# Editing a minibinder against a CENP-V/GFA domain protein

The target, a eukaryotic CENP-V/GFA domain-containing protein: MTTSIPDTPTFIPPNNSLTHDGWSNEDEATATCFCGKVQIVFPLKSPGLANTFLCNCTDCRKVTASMFATNFTTRDSHTRFSRGEDHLTLFVQDQTTTTGKNMINGFCKTCGTLMYRKSEGFEGMKFLRVGTVDDFKLHDTVLKPQHEQFVGCRVGWWSGVDDAKKYEKMME

The starting binder, 73 residues with two helices joined by a loop: GELEKVMQDFRDLDAQNKQRLAGIARFFTEEAAAGEMSPEALRAQRMNTLREFRRNAMSMFGKIMAKLRKVLA

In silico complex, binder last:
Amino acid sequence: MTTSIPDTPTFIPPNNSLTHDGWSNEDEATATCFCGKVQIVFPLKSPGLANTFLCNCTDCRKVTASMFATNFTTRDSHTRFSRGEDHLTLFVQDQTTTTGKNMINGFCKTCGTLMYRKSEGFEGMKFLRVGTVDDFKLHDTVLKPQHEQFVGCRVGWWSGVDDAKKYEKMME
Amino acid sequence: GELEKVMQDFRDLDAQNKQRLAGIARFFTEEAAAGEMSPEALRAQRMNTLREFRRNAMSMFGKIMAKLRKVLA
């Protein structure tokens, strides 16, 4: 048993307007799009959960339509769709990336929720979105960003995430 | 004592599973009312959702059983 997540969740996440079936346990949790059609089960422990990070880069701002993205990295081998994988629309970025590889963005084709990003340069990994995670307690605990990237791109009215390690670019 | 704490874990799991099933039932109702899926696609979605519910429920039950065995040893 890990010490960071209780065996039994201590609160029930708020229901959104369309889905009420999210869950977590000590090993795994769900992330669900706004309309409920796409749901991912992901790991809460190493090695399946590799890191948590906030990104200020301009690509993240555009693709999320927000001033930053809050993300976590999971291994594909420990990540699965419980439903709706075939209900995604993919937006492929083939322009400049640090690796020169494509970035794939998976959106629910009904509600537009961005469920994941995947870099062709980071084989076997997905970047999931903290805001899609159904157990809101995890937002403040296991999934709190430990790293903050592209701090030079941060909007000027915000000072960043307290206690996160800061990077001018991507973390190594 | 220790046995009562394990029995409370079982009761908590039961309550959580009832809540999850209620959420699943609501989702199934809303998807059927939307009318956007074929009967075959809807059935597949329902089956996969219930399989994941079962998998999580069995995993959590197993962890509590492991605690029970330690208490009873």
């Amino acid at each position: 048993m890990t010490t960071s997540i209780p065996d039994t969740p201590t609160f029930i996440p708020p229901n959104n307007s369309l889905t009420h079936d999210g869950w977590s346990n000590e090993d795994e949790a769900t992330a669900t799009c706004f309309c409920g059609k796409v749901q991912i089960v992901f790991p809460l422990k190493s090695p399946g959960l590799a890191n948590t990070f906030l990104c200020n880069c301009t690509d993240c701002r555009k693709v999320t339509a927000s001033m930053f993205a809050t993300n976590f990295t999971t291994r594909d081998s420990h990540t699965r769709f419980s439903r709706g994988e075939d209900h995604l629309t993919l937006f492929v970025q083939d322009q400049t990336t640090t690796t020169g590889k494509n970035m794939i963005n998976g959106f629910c084709k009904t509600c537009g929720t961005l469920m994941y990003r995947k870099s062709e340069g980071f084989e076997g990994m997905k970047f999931l979105r903290v805001g899609t995670v159904d157990d809101f307690k995890l937002h403040d605990t296991v999934l709190k960003p430990q790293h903050e990237q592209f701090v030079g791109c941060r909007v000027g009215w915000w000072s960043g995430v307290d206690d996160a390690k800061k990077y001018e670019k991507m973390m190594e | 004592g220790e046995l009562e704490k394990v029995m409370q874990d079982f009761r908590d799991l039961d309550a959580q599973n009832k809540q999850r099933l209620a959420g699943i039932a609501r989702f199934f109702t809303e998807e059927a009312a939307a009318g956007e899926m074929s009967p075959e696609a809807l059935r597949a979605q329902r089956m996969n959702t219930l399989r994941e519910f079962r998998r999580n429920a069995m995993s959590m039950f197993g962890k509590i059983m492991a605690k029970l065995r330690k208490v009873l040893a």

The target site combines loop residues, including L18 to N25, D27, K37 and D86, with strand residues such as V41 and R80 to R83. Every structure and outcome here is computed, and none is measured. Each trial edits the parent sequence, meaning the best design so far.

## 1. R55→S + S59→E + K67→I

Predicted binding after R55→S + S59→E + K67→I is reduced. These edits make helix 2 more negative, but neither design has a reliable placement on the target, so contacts cannot explain the result.

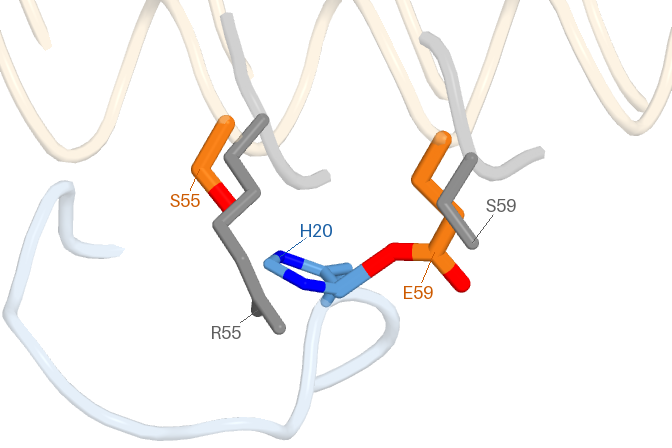
R55→S + S59→E near target H20, with the old binder overlaid on the new pose (old side chains gray, new orange, target residues blue). Dashes in these pictures mark polar contacts in a single prediction; the discussion ignores those that don't recur across predictions.

## 2. Q19→M + E31→S + N56→R

For Q19→M + E31→S + N56→R, the prediction is weaker binding than the parent sequence. Both helices change, and the binding pose remains uncertain.

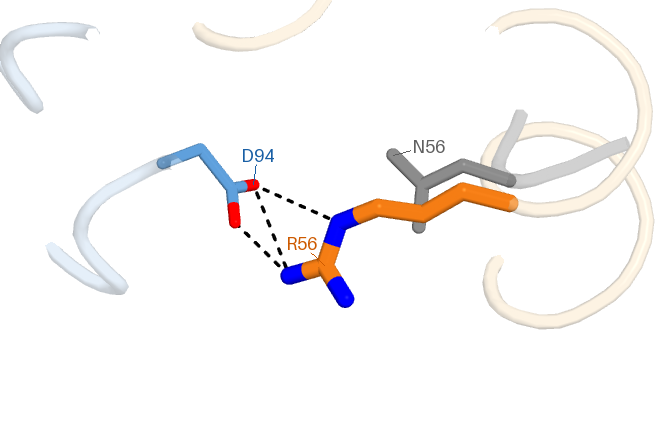
N56→R near target D94, with the old binder overlaid on the new pose.

## 3. E30→Q + E52→D + R55→W

The E30→Q + E52→D + R55→W variant is expected to associate less readily. Helix 1 loses a charge, while helix 2 receives a shorter acid and a bulky aromatic. There are no dependable contacts to interpret.

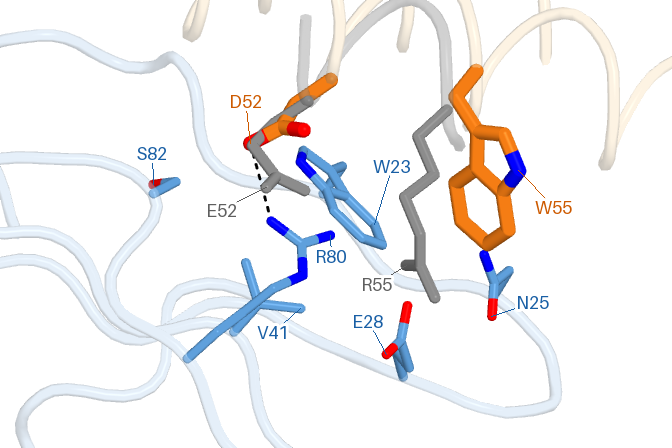
E52→D + R55→W with target W23, V41, R80 and S82.

## 4. R55→Q + M60→T

Grafting R55→Q + M60→T onto the parent sequence loosens its modelled grip. Neutral polar side chains at these helix 2 positions leave the pose unresolved.

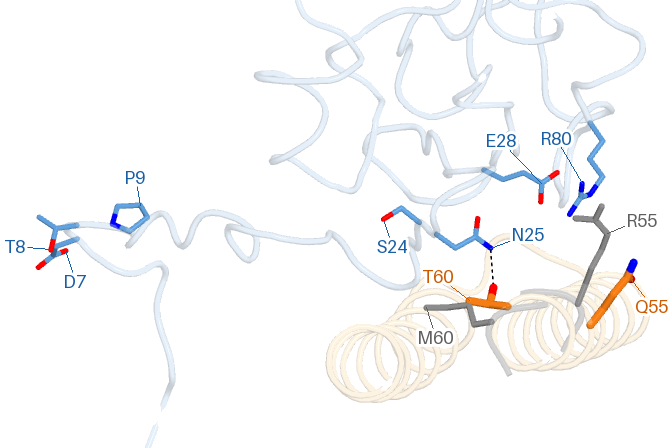
R55→Q + M60→T with target P9, N25, E28 and R80.

## 5. Q16→E + E30→D + R55→K

Computed binding after Q16→E + E30→D + R55→K is reduced. One edit adds an acid to helix 1 and the others preserve charge, but again no trustworthy pose reveals a cause.

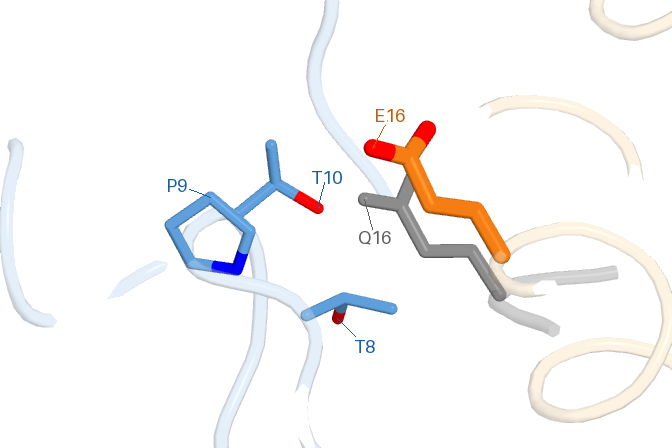
Q16→E with target T8, P9 and T10.

## 6. E52→K + K63→R

For E52→K + K63→R, predicted binding weakens. Helix 2 undergoes a charge reversal and a conservative swap without finding a convincing placement. The starting binder is still the parent sequence.

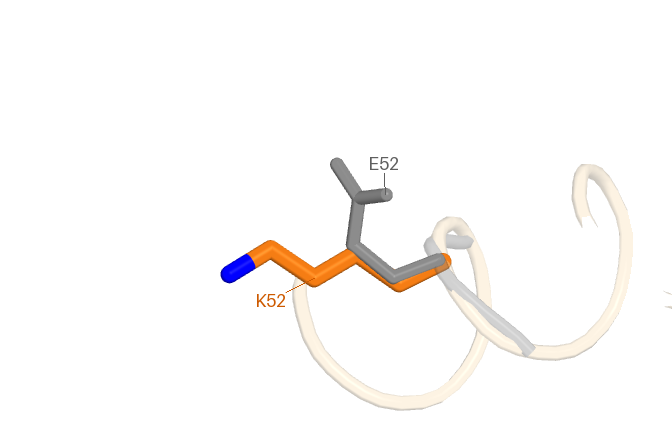
E52→K, with the old binder overlaid on the new pose and no target residue near enough to draw.

## 7. Q19→M + S59→K

The Q19→M + S59→K variant is predicted to associate far more readily and becomes the parent sequence. A well-defined pose now appears. On helix 2, K59 rests against target N25 and forms a salt bridge with target D27, while M19 on helix 1 grazes target H20.

Lysine has the reach and positive charge that serine lacks, and the glutamate of trial 1 would suit this acidic neighbour poorly. M19 also appeared in trial 2 without a gain, making K59 the likelier contributor, although neither edit is isolated.

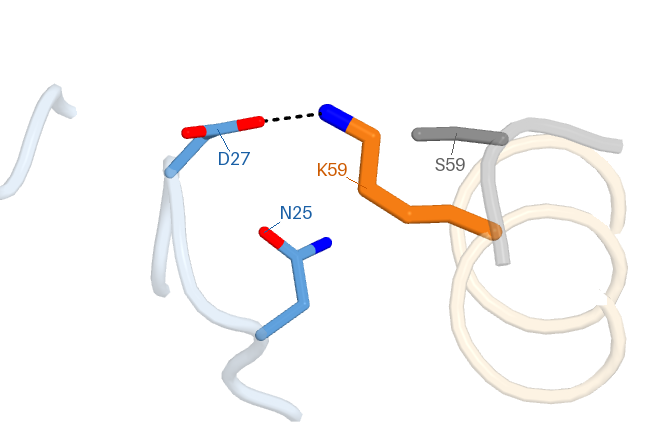
S59→K with target N25 and D27.

## 8. E36→D + T49→V + K59→Q

Adding E36→D + T49→V + K59→Q greatly loosens the modelled grip, and the pose becomes uncertain. In the parent sequence, loop residue E36 only brushes target K37, whereas T49 on helix 2 hydrogen-bonds to target R83 and K59 pairs with target D27. Valine lacks the hydroxyl and glutamine the charge, so either loss could contribute.

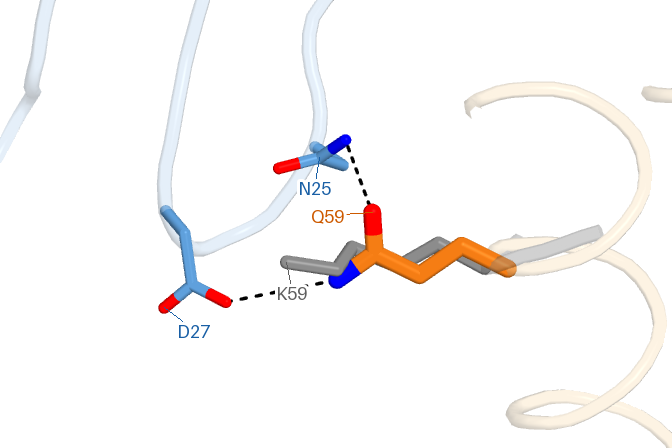
K59→Q with target N25 and D27.

## 9. F27→L + F28→Y

Predicted binding after F27→L + F28→Y is greatly improved, and both helix 1 edits carry forward. Binder F27 lay against target T19, G36, K37 and R83, of which the smaller leucine keeps T19 and R83. Binder Y28 just reaches target R83, where F28 had no consistent partner.

Elsewhere, binder M19 settles against target H20, binder Q45 hydrogen-bonds to the backbone of target G84, and binder T49 loses its bond to target R83. The pair may let the whole binder seat better.

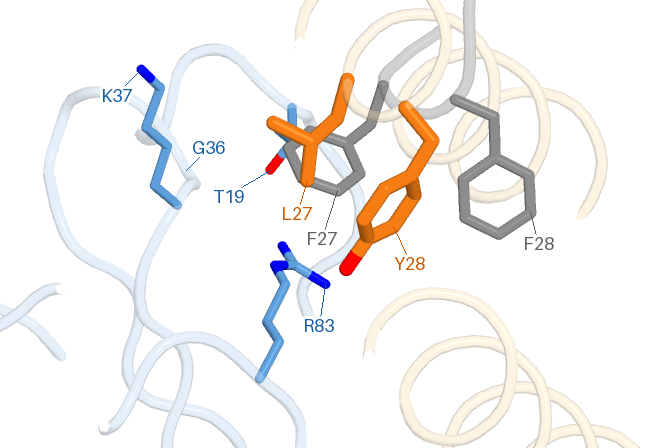
F27→L + F28→Y with target T19, G36, K37 and R83.

## 10. Q16→W + E52→W

For Q16→W + E52→W, the prediction is much weaker binding, with no reliable pose. Binder Q16 had no lasting contact, but E52 formed a salt bridge with target R80 and lay against target S82. A large neutral ring cannot replace that charge pair and may crowd the strand.

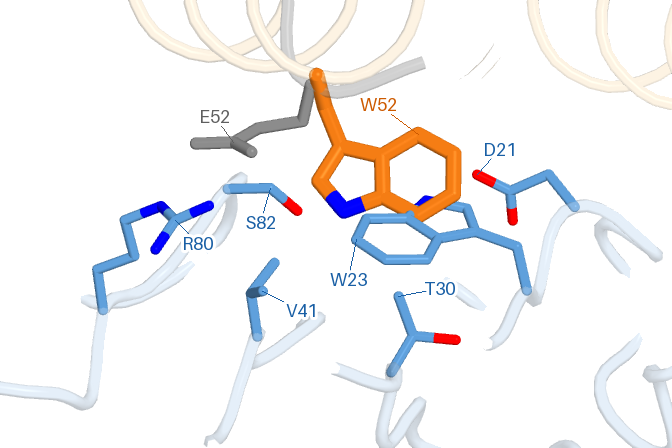
E52→W near target W23, R80 and S82, with the variant overlaid on the earlier pose.

## 11. R20→L + Y28→L + E31→Q

The R20→L + Y28→L + E31→Q variant is expected to associate far less readily, and its placement is unclear. On helix 1, R20 lay against target D21 and W23 and hydrogen-bonded to the backbone of target G22. Binder Y28 grazed target R83, and binder E31 paired with target K37. Removing both a hydrogen-bond donor and a salt bridge plausibly unseats this helix.

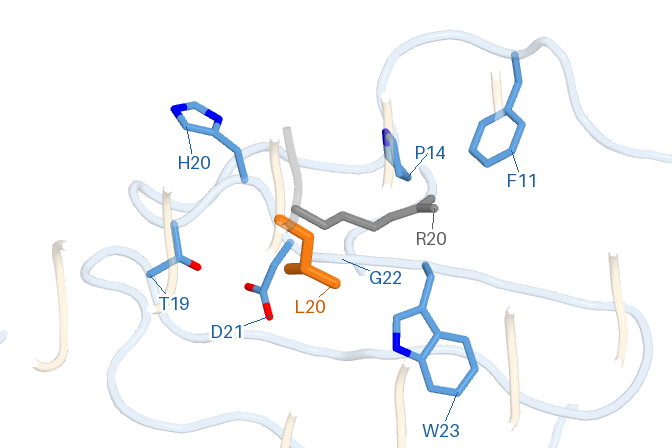
R20→L near target D21, G22 and W23, with the variant overlaid on the earlier pose.

## 12. E31→F + E52→S + K59→Q

Grafting E31→F + E52→S + K59→Q onto the parent sequence sharply loosens its predicted grip. The edits remove the charges that paired with target K37, R80 and D27, respectively, and no clear pose survives. This suggests the salt bridges matter collectively, without ranking them.

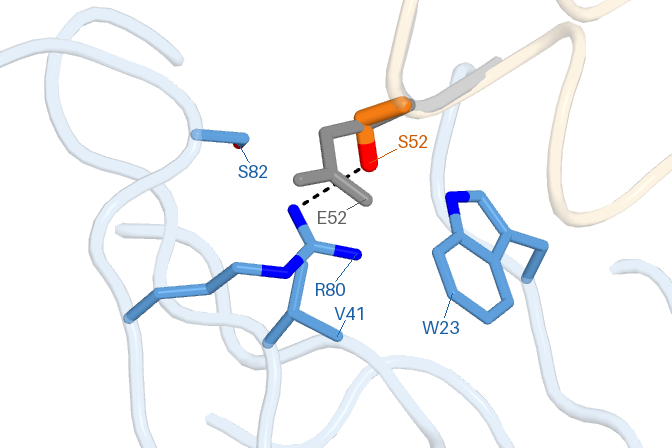
E52→S with target W23, V41, R80 and S82.

## 13. M37→K + Q45→E + R69→E

Computed binding after M37→K + Q45→E + R69→E is improved, giving a new parent sequence. In the binder's loop, M37 had no regular partner, whereas lysine forms a salt bridge with target D86. On helix 2, E45 stays against target R83 but loses glutamine's bond to target G84 and sits near the like-charged target D86. Binder position 69 makes no steady contact either way. The new bridge may outweigh the repulsion, though the edits are not tested separately.

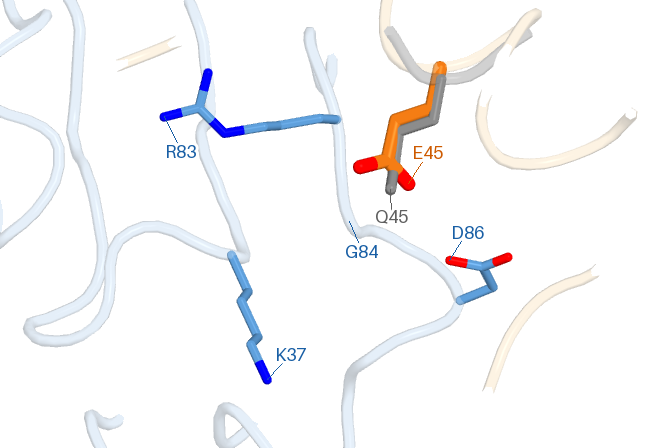
Q45→E with target K37, R83, G84 and D86.

## 14. E45→Q + T49→S

For E45→Q + T49→S, predicted binding weakens greatly. The local contacts do not explain this. Binder Q45 stays against target R83 without repelling target D86, and S49 hydrogen-bonds to target R83 where T49 only skimmed the surface.

Farther away, binder M19 and E52 lose packing against target H20 and V41, respectively, and binder E31 loses its salt bridge to target K37. A local gain may come at the cost of the overall fit.

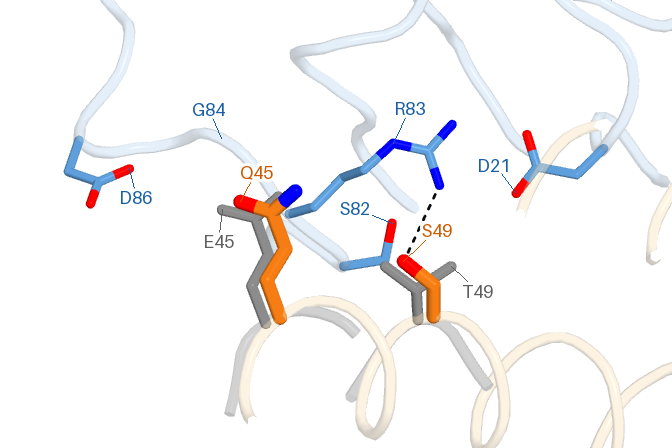
E45→Q + T49→S with target D21, S82, R83 and D86.

## 15. I24→K + E52→K

The I24→K + E52→K variant is predicted to associate far less readily and has no settled pose. On helix 1, I24 rested against target D21, while binder E52 contacted target V41 and S82 and paired with target R80. A lysine near D21 might seem attractive, but one facing R80 probably brings repulsion.

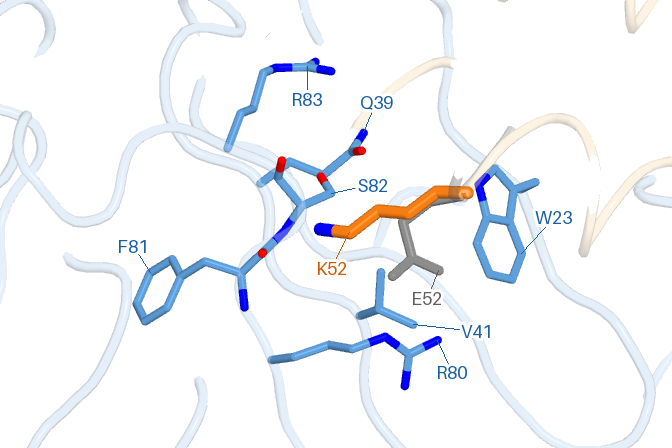
E52→K near target V41, R80 and S82, with the variant overlaid on the earlier pose.

## 16. R20→Q + E31→D

Introducing R20→Q + E31→D greatly loosens the modelled grip. Binder Q20 retains the contact with target D21 and the bond to target G22 but loses target W23. Binder D31 keeps the salt bridge to target K37 but no longer packs against it. Since the polar links survive, the longer side chains probably contribute through packing too.

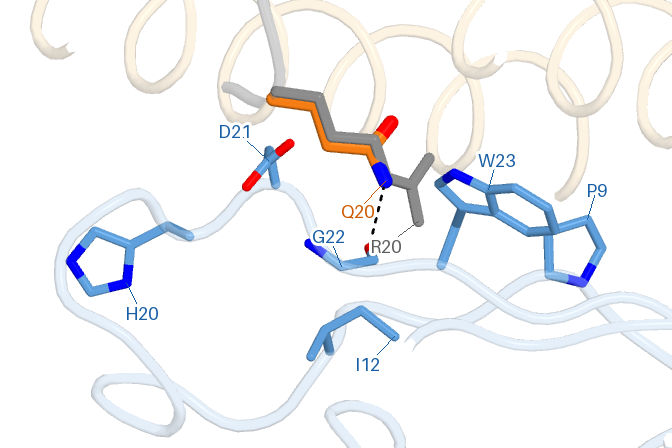
R20→Q with target D21, G22 and W23.

## 17. M19→D + R26→V + K59→M

Predicted binding after M19→D + R26→V + K59→M is reduced, so the parent sequence stays. On helix 1, D19 only grazes target H20, against which methionine packed, and V26 loses arginine's faint contacts with target L18 to H20. Binder M59 still lies against target N25 but cannot pair with target D27. Lost packing and lost charge may both contribute.

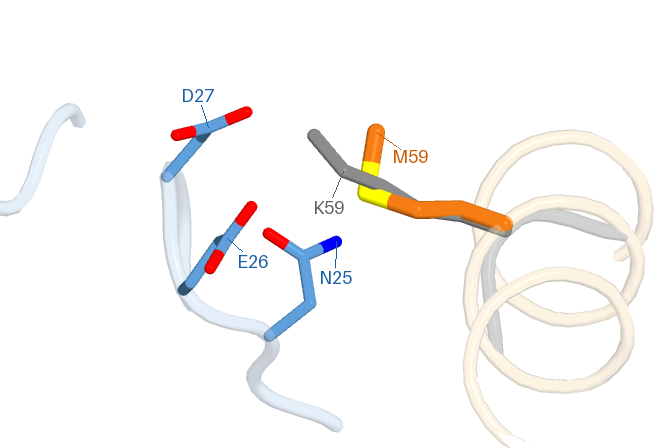
K59→M with target N25, E26 and D27.

## What this target wants from a binder

The best design comes from trial 13 and is predicted to bind far better than the start. It carries Q19→M + F27→L + F28→Y + M37→K + Q45→E + S59→K + R69→E.

Its sequence: GELEKVMQDFRDLDAQNKMRLAGIARLYTEEAAAGEKSPEALRAERMNTLREFRRNAMKMFGKIMAKLEKVLA

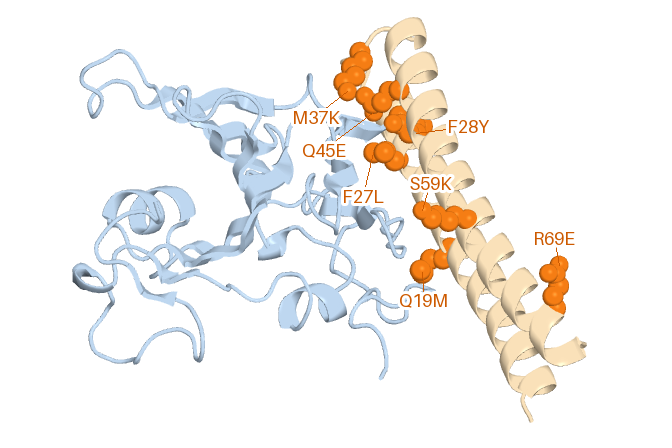
The final complex, with the target pale blue, the binder pale orange and side chains that differ from the start as orange spheres.

The predictions favor long, complementary charges: binder glutamates at 31 and 52 facing target K37 and R80, and binder lysines at 37 and 59 facing target D86 and D27. Along the target loop from T19 to W23, they favor arginine at binder position 20 for packing and a backbone hydrogen bond, with nonpolar side chains at 19, 24 and 27. Binder N48 and N56 add hydrogen bonds to the target's S82 backbone and N25.

Because edits came in groups, these individual preferences remain inferences. The predictions argue against neutralizing or reversing the paired charges, shortening binder residues 20 and 31 together, or judging a local hydrogen bond without checking the rest of the interface.